Side-chain substitutions in a minibinder against HypA

The target is the hydrogenase maturation factor HypA from Halieaceae.

Target sequence: MHEVALCQSLVDIIRDQQRARGFKRARRVFVEVGVLGHVDPHALSFAFDVEAQGSPAEGAELVIEEIEGRAWCMDCSELVTVMRRGDPCPGCGGFGMIVEQGDELRLKELEVV

Starting minibinder: MRRAREEHKARLKSRRHYRAPFSNPLFGGDNGVVEEEEYEDGVTFLFVLTAAEFLEWLREQAQ

The structures and binding effects described here all come from calculation rather than experiment.

The first variant makes the binder substitutions Y18→F and L26→P. Y18 hydrogen-bonds to target Q17 and R21, while L26, in a loop, grazes target S9 and L105. The variant is a much poorer predicted binder than the starting design, with no reliable pose. Phenylalanine lacks the hydrogen-bonding hydroxyl and proline restricts the backbone, so either could be responsible.

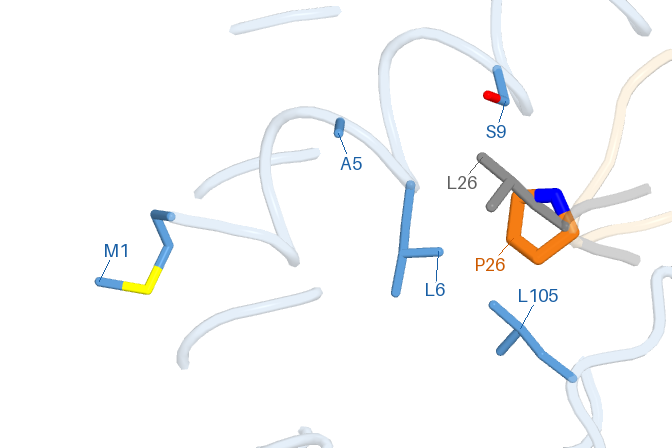
L26→P beside target L6, S9 and L105, with the old side chain in gray, the new one in orange and target residues in blue. The close-ups each come from a single predicted structure, whose polar contacts are dashed; some don't hold up in repeat predictions, and the text doesn't count them.

F22→Y, G28→S and L46→E come next. F22 rests on target I13 and Q17, G28 brushes target L105, and L46 lies against target Q17, L110 and V112, its backbone paired with L110. This is a far poorer predicted binder, and its placement is uncertain. Burying a carboxylate among nonpolar side chains is a plausible cause.

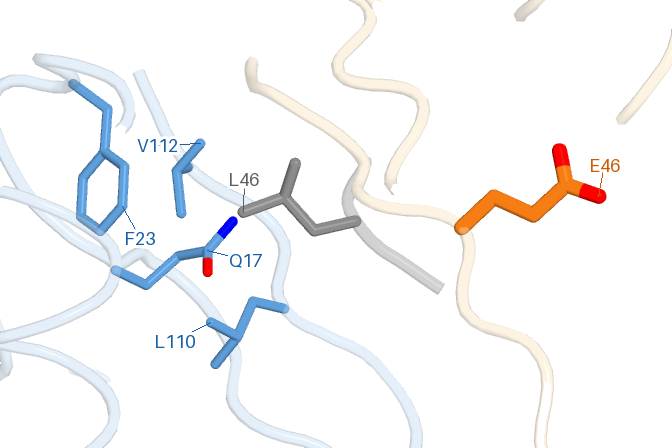
L46→E with target Q17, F23, L110 and V112.

Another variant combines F27→M, V48→A and L49→E. F27 sits among target S9, L10, I13, L105 and R106, V48 contacts target L107 and K108, and L49 skims target R106. The result is a poorer predicted binder. The pose shifts, M27 hardly reaches the target and A48 loses steady contact. A new salt bridge from E49 to target R106 apparently cannot replace the lost hydrophobic packing.

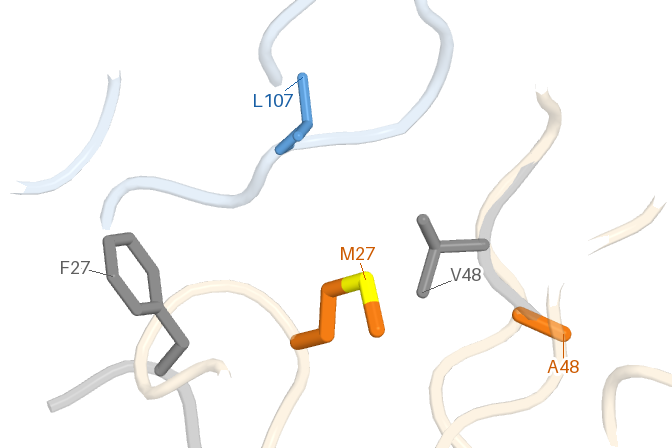
F27→M and V48→A near target L107.

L26→G, L46→I and E53→Q alter the lightly engaged loop leucine, the strand leucine on target L110, and a glutamate that forms salt bridges with target R106 and K108. Together they give a poorer predicted binder. Q53 loses the bridges, I46 contacts target E109 instead, and the backbone bond to target V112 passes from binder T44 to V43. The strand pairing seems to have slipped.

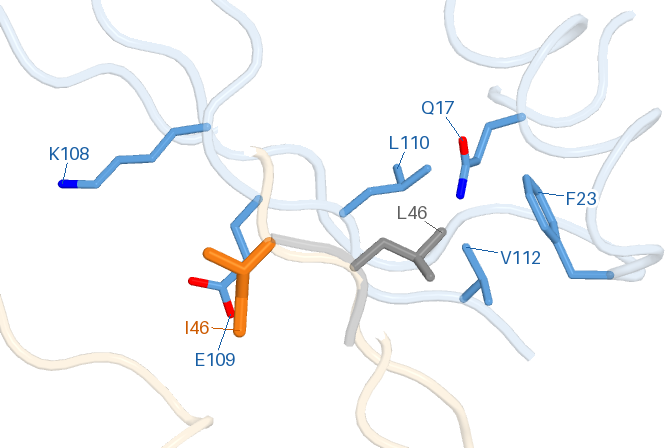
L46→I with target E109, L110 and V112.

In P21→D, T44→E and L49→W, the proline lies on target Q17 and A20, the threonine pairs with target V112, and the leucine is at the margin by target R106. A much poorer predicted binder results. No dependable pose emerges, so contacts cannot identify the cause.

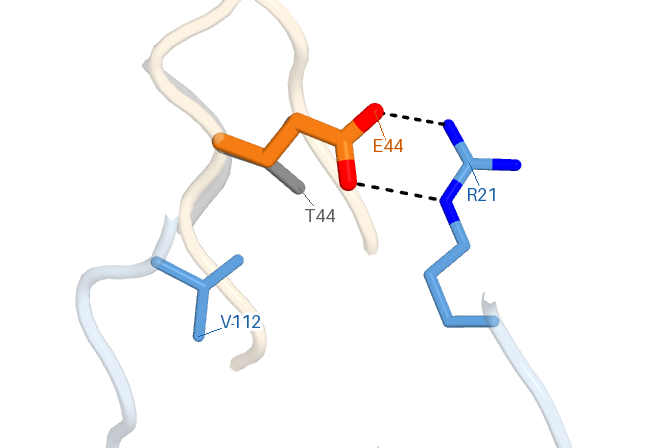
T44→E with target R21 and V112.

A4→I, T44→L and L49→K revisit two of those sites and enlarge an alanine that touches target F30. This too is a far poorer predicted binder, without a settled pose. Threonine favors strands, so its loss may matter, although it is not tested alone.

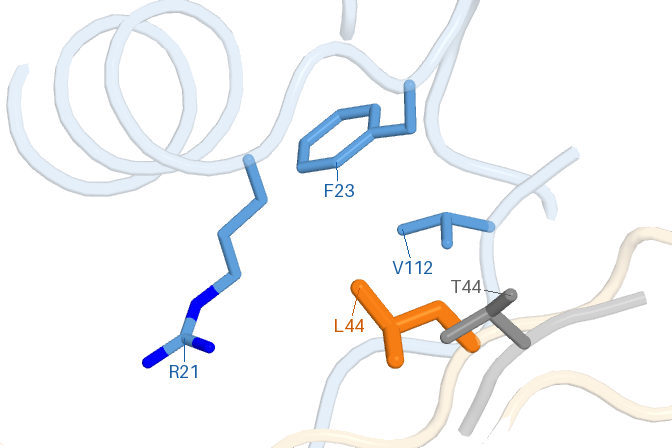
T44→L with target R21, F23 and V112.

P21→Y, L26→G and L46→I replace residues that meet target A20, S9 and L110, respectively. The combination is a much poorer predicted binder and cannot be placed reliably. The earlier variant with G26 and I46 keeps a pose, which casts some suspicion on losing the loop-stiffening proline.

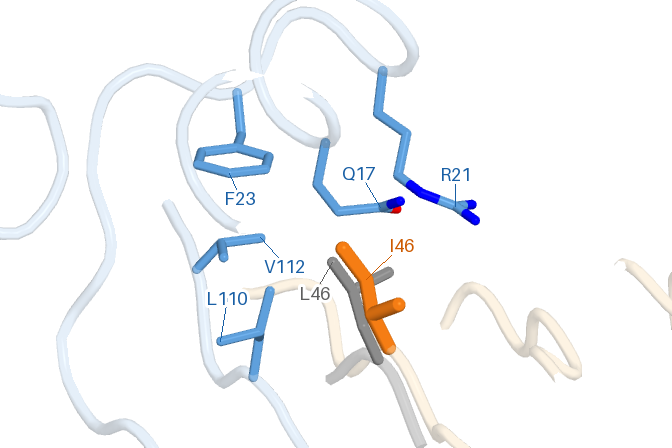
L46→I with target Q17, F23, L110 and V112.

D30→Y changes a loop residue with no steady target contact, and F47→R a strand residue lying against target E109. The pair makes a better predicted binder and becomes the working design, replacing the starting sequence. Y30 stays off the target and R47 still contacts E109. Binder F27 gains target L6 and binder F45 gains target E109, while E53 loses its salt bridges. These contacts do not clearly explain the gain.

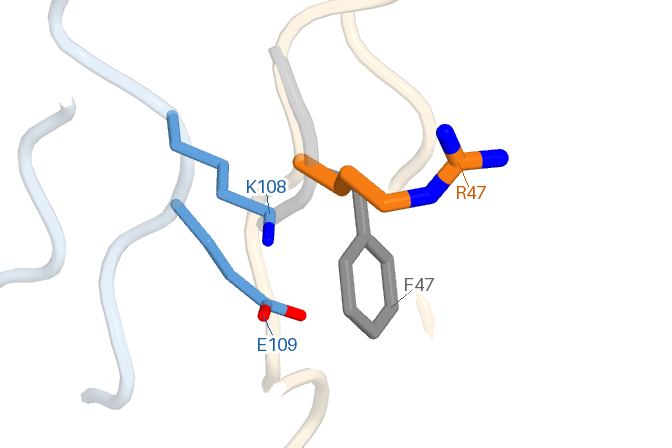
F47→R with target K108 and E109.

On this background come A20→Y, V43→T and V48→F. Binder A20 grazes target Q17, V43 rests on target E111, and V48 touches target L107 while its backbone bonds to target R106 and K108. The variant is a better predicted binder, and all three substitutions enter the working design. F48 keeps those bonds and extends to target I13, Q17 and L110. Y20 covers target I13 and Q17 and hydrogen-bonds to D16, T43 stays on E111, and binder E53 regains target R106. The rings probably fill space along the target helix that smaller residues leave open.

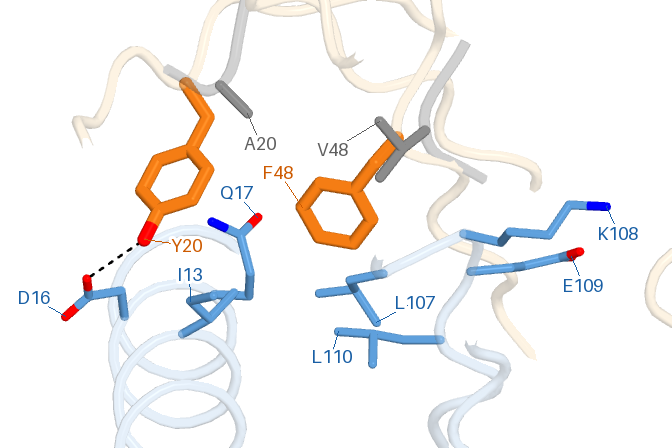
V48→F and A20→Y with target I13, D16, Q17, L107 and L110.

A4→I, L26→V and L49→I introduce β-branched side chains. A4 touches target F30, L26 now rests on target L6, and L49 has no steady partner. This variant is a poorer predicted binder. I4 adds target E65 and V26 adds target S9, but binder Y20 and F48 both lose target I13, suggesting that peripheral gains come at the cost of central packing.

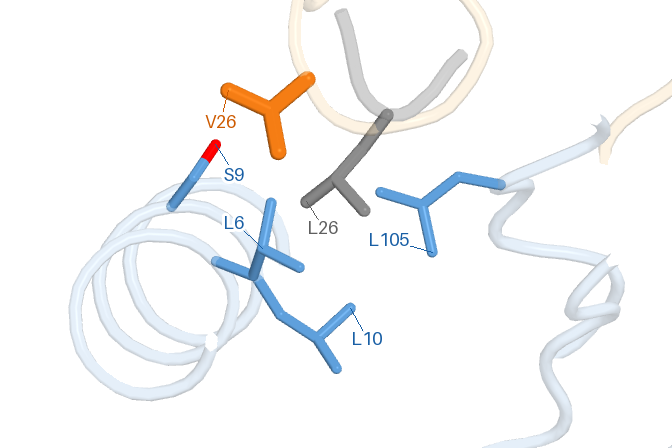
L26→V with target L6, S9, L10 and L105.

R2→L, R5→H and E36→N each remove a charge. R2 makes no steady contact, whereas R5 forms a salt bridge with target E109 and E36 with target R21. The outcome is a far poorer predicted binder. L2 remains unengaged, and H5 and N36 only brush their former partners, so the loss of both ion pairs is the likely reason.

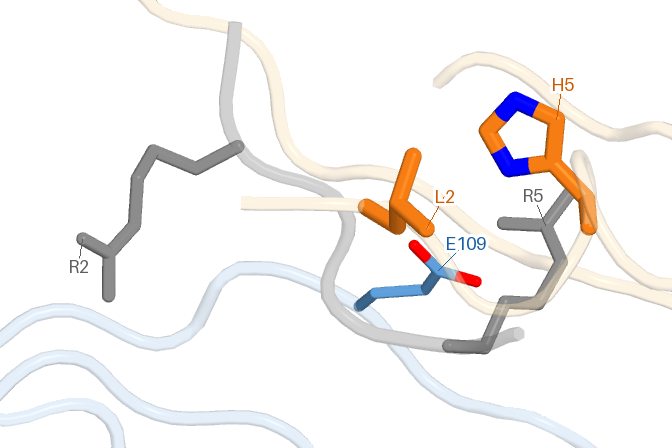
R5→H and R2→L near target E109.

L26→A shortens the residue on target L6, and T44→R lengthens the one paired with target V112. They yield a poorer predicted binder. R44 keeps the pairing, reaches target F23 and hydrogen-bonds to the backbone of target R21, but A26 scarcely touches L6. The lost loop packing may outweigh those additions.

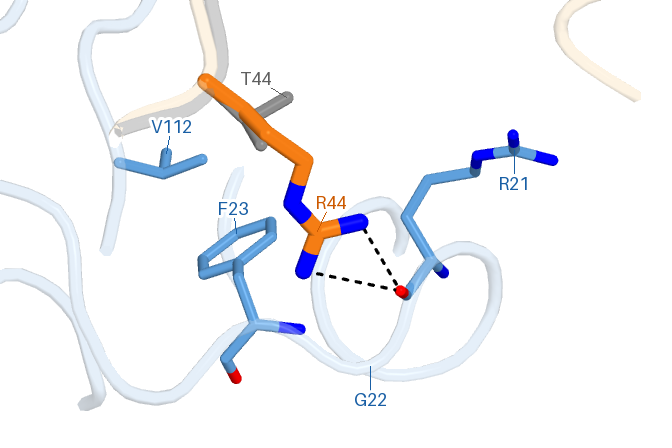
T44→R with target R21, G22, F23 and V112.

The next variant carries N24→L, F27→W and L46→F. N24 skims target S9 and I13, F27 contacts target I13 and L107, and L46 contacts target Q17, F23 and L110. It is a better predicted binder and takes over as the working design. L24 lies on target I13 and L107, and W27 nestles among target L6, L10, V31 and L105 to L107, hydrogen-bonding to the L6 backbone. F46 adds target R21 and V112. Larger nonpolar groups appear to fill the groove between the target's helix and strand more fully, although the binder loses the R5 salt bridge and the Y20 hydrogen bond.

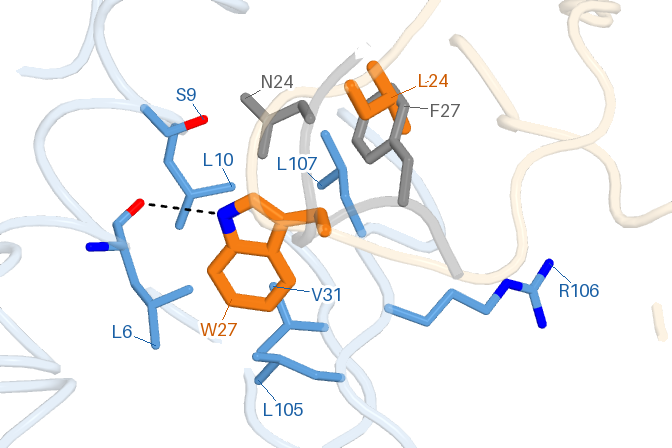
F27→W and N24→L with target L6, L10, V31, L105 and L107.

R3→K retains a positive charge near target K108, while R47→D reverses one that now only grazes target K108 and E109. The variant is a comparable predicted binder, and the working design is retained. K3 contacts target K108, and D47 sits by the like-charged target E109, which regains its bridge to binder R5. Either these effects offset one another or charge at position 47 matters little.

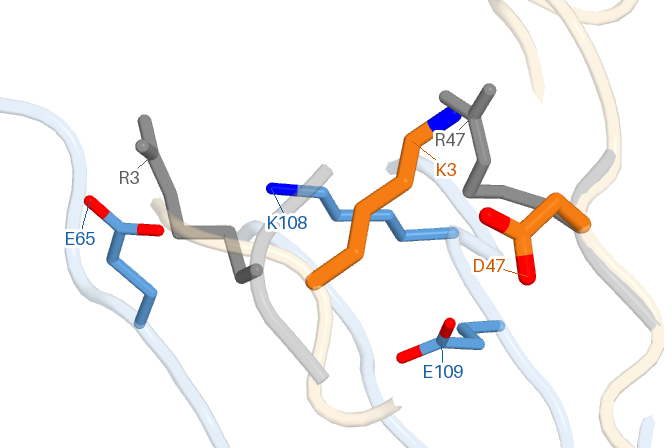
R47→D and R3→K with target E65, K108 and E109.

L24→Q and E53→G replace the leucine on target I13 and L107 and the glutamate bridging to target R106. The pair gives a much poorer predicted binder. Q24 keeps only I13, G53 makes no steady contact, and binder P25 loses target S9 and I13. A polar amide probably suits this patch badly, and glycine may also weaken the binder's second helix.

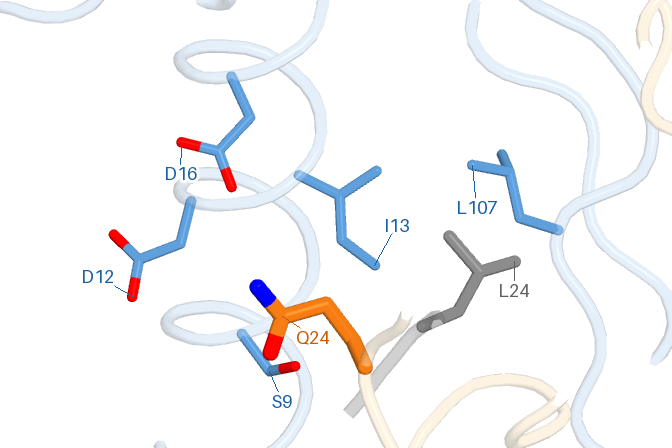
L24→Q with target S9, I13 and L107.

W27→F, T44→R and F46→I change the residues at target L6, V112 and L110, respectively. A poorer predicted binder follows. F27 loses target V31 and the hydrogen bond to L6, I46 no longer packs against target Q17 or L110, and R44 again reaches target F23. The smaller side chains at 27 and 46 likely leave the groove underfilled.

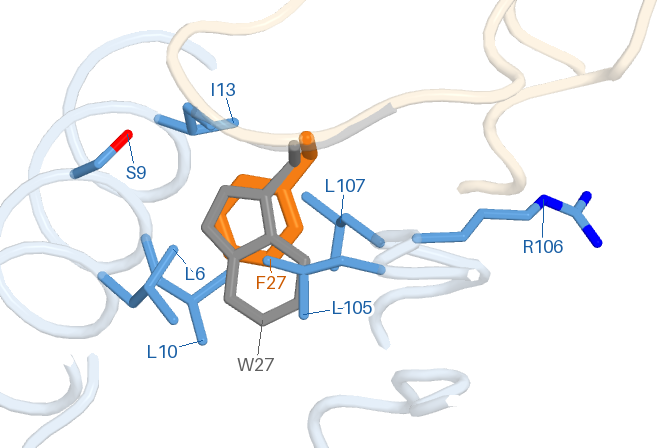
W27→F with target L6, L10, I13, L105 and L107.

L26→F enlarges the residue now resting on target A5, L6 and S9, and E36→R reverses the charge paired with target R21. This is a poorer predicted binder. F26 retains only L6, R36 lies near target R21, and binder Y18 loses its hydrogen bond to that arginine. Repulsion and a worse loop fit may both contribute.

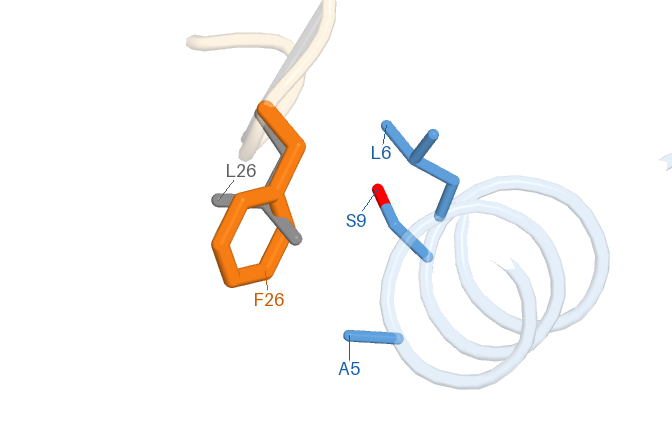
L26→F with target A5, L6 and S9.

R16→Q, Y20→A and L26→Q replace an arginine close to target R21, the tyrosine on target A20, and the leucine on target A5, L6 and S9. The variant is a poorer predicted binder. Q16 removes a like-charge pairing and Q26 hydrogen-bonds to target S9, but binder A20 loses contact, and binder L24 and P25 give up target L107 and I13, respectively. Looser loop packing seems to dominate.

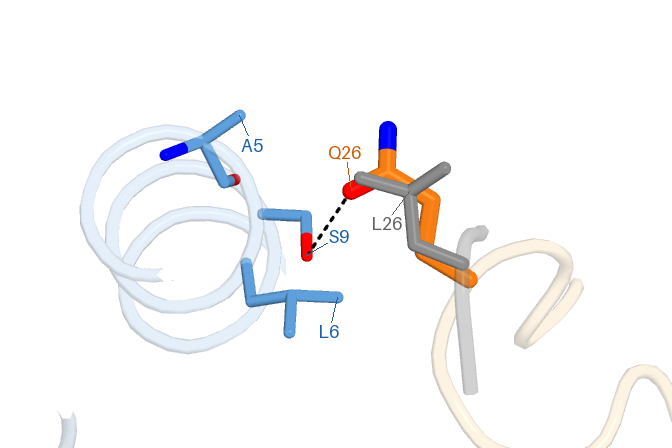
L26→Q with target A5, L6 and S9.

The best design overall therefore carries A20→Y, N24→L, F27→W, D30→Y, V43→T, L46→F, F47→R and V48→F. It is a far better predicted binder than the starting design, with a confidently modelled interface.

Final minibinder: MRRAREEHKARLKSRRHYRYPFSLPLWGGYNGVVEEEEYEDGTTFFRFLTAAEFLEWLREQAQ

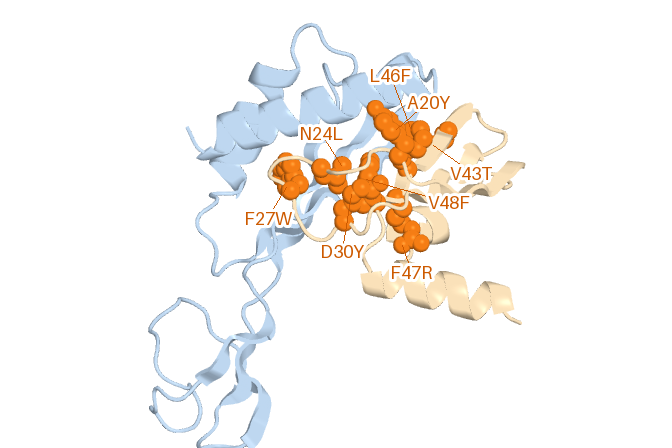
The whole final complex, with the target in pale blue, the binder in pale orange and side chains that differ from the start as orange spheres.

The predictions favor a binder strand whose backbone at 44, 46 and 48 pairs with target V112, L110 and K108, together with large nonpolar side chains in the adjacent groove. These are phenylalanine at 46 and 48, tryptophan at 27 by target L6 and L10, and leucine at 24 on target I13 and L107, with L26 and Y20 along the target helix. At the rim they favor Y18 and E36 facing target R21, and E53 facing target R106, while position 47 appears tolerant. Because substitutions are made in groups, these individual preferences remain inferences. The predictions disfavor small or polar residues in the groove, replacement of binder P21, L26 or T44, and a positive charge at 36 opposite target R21.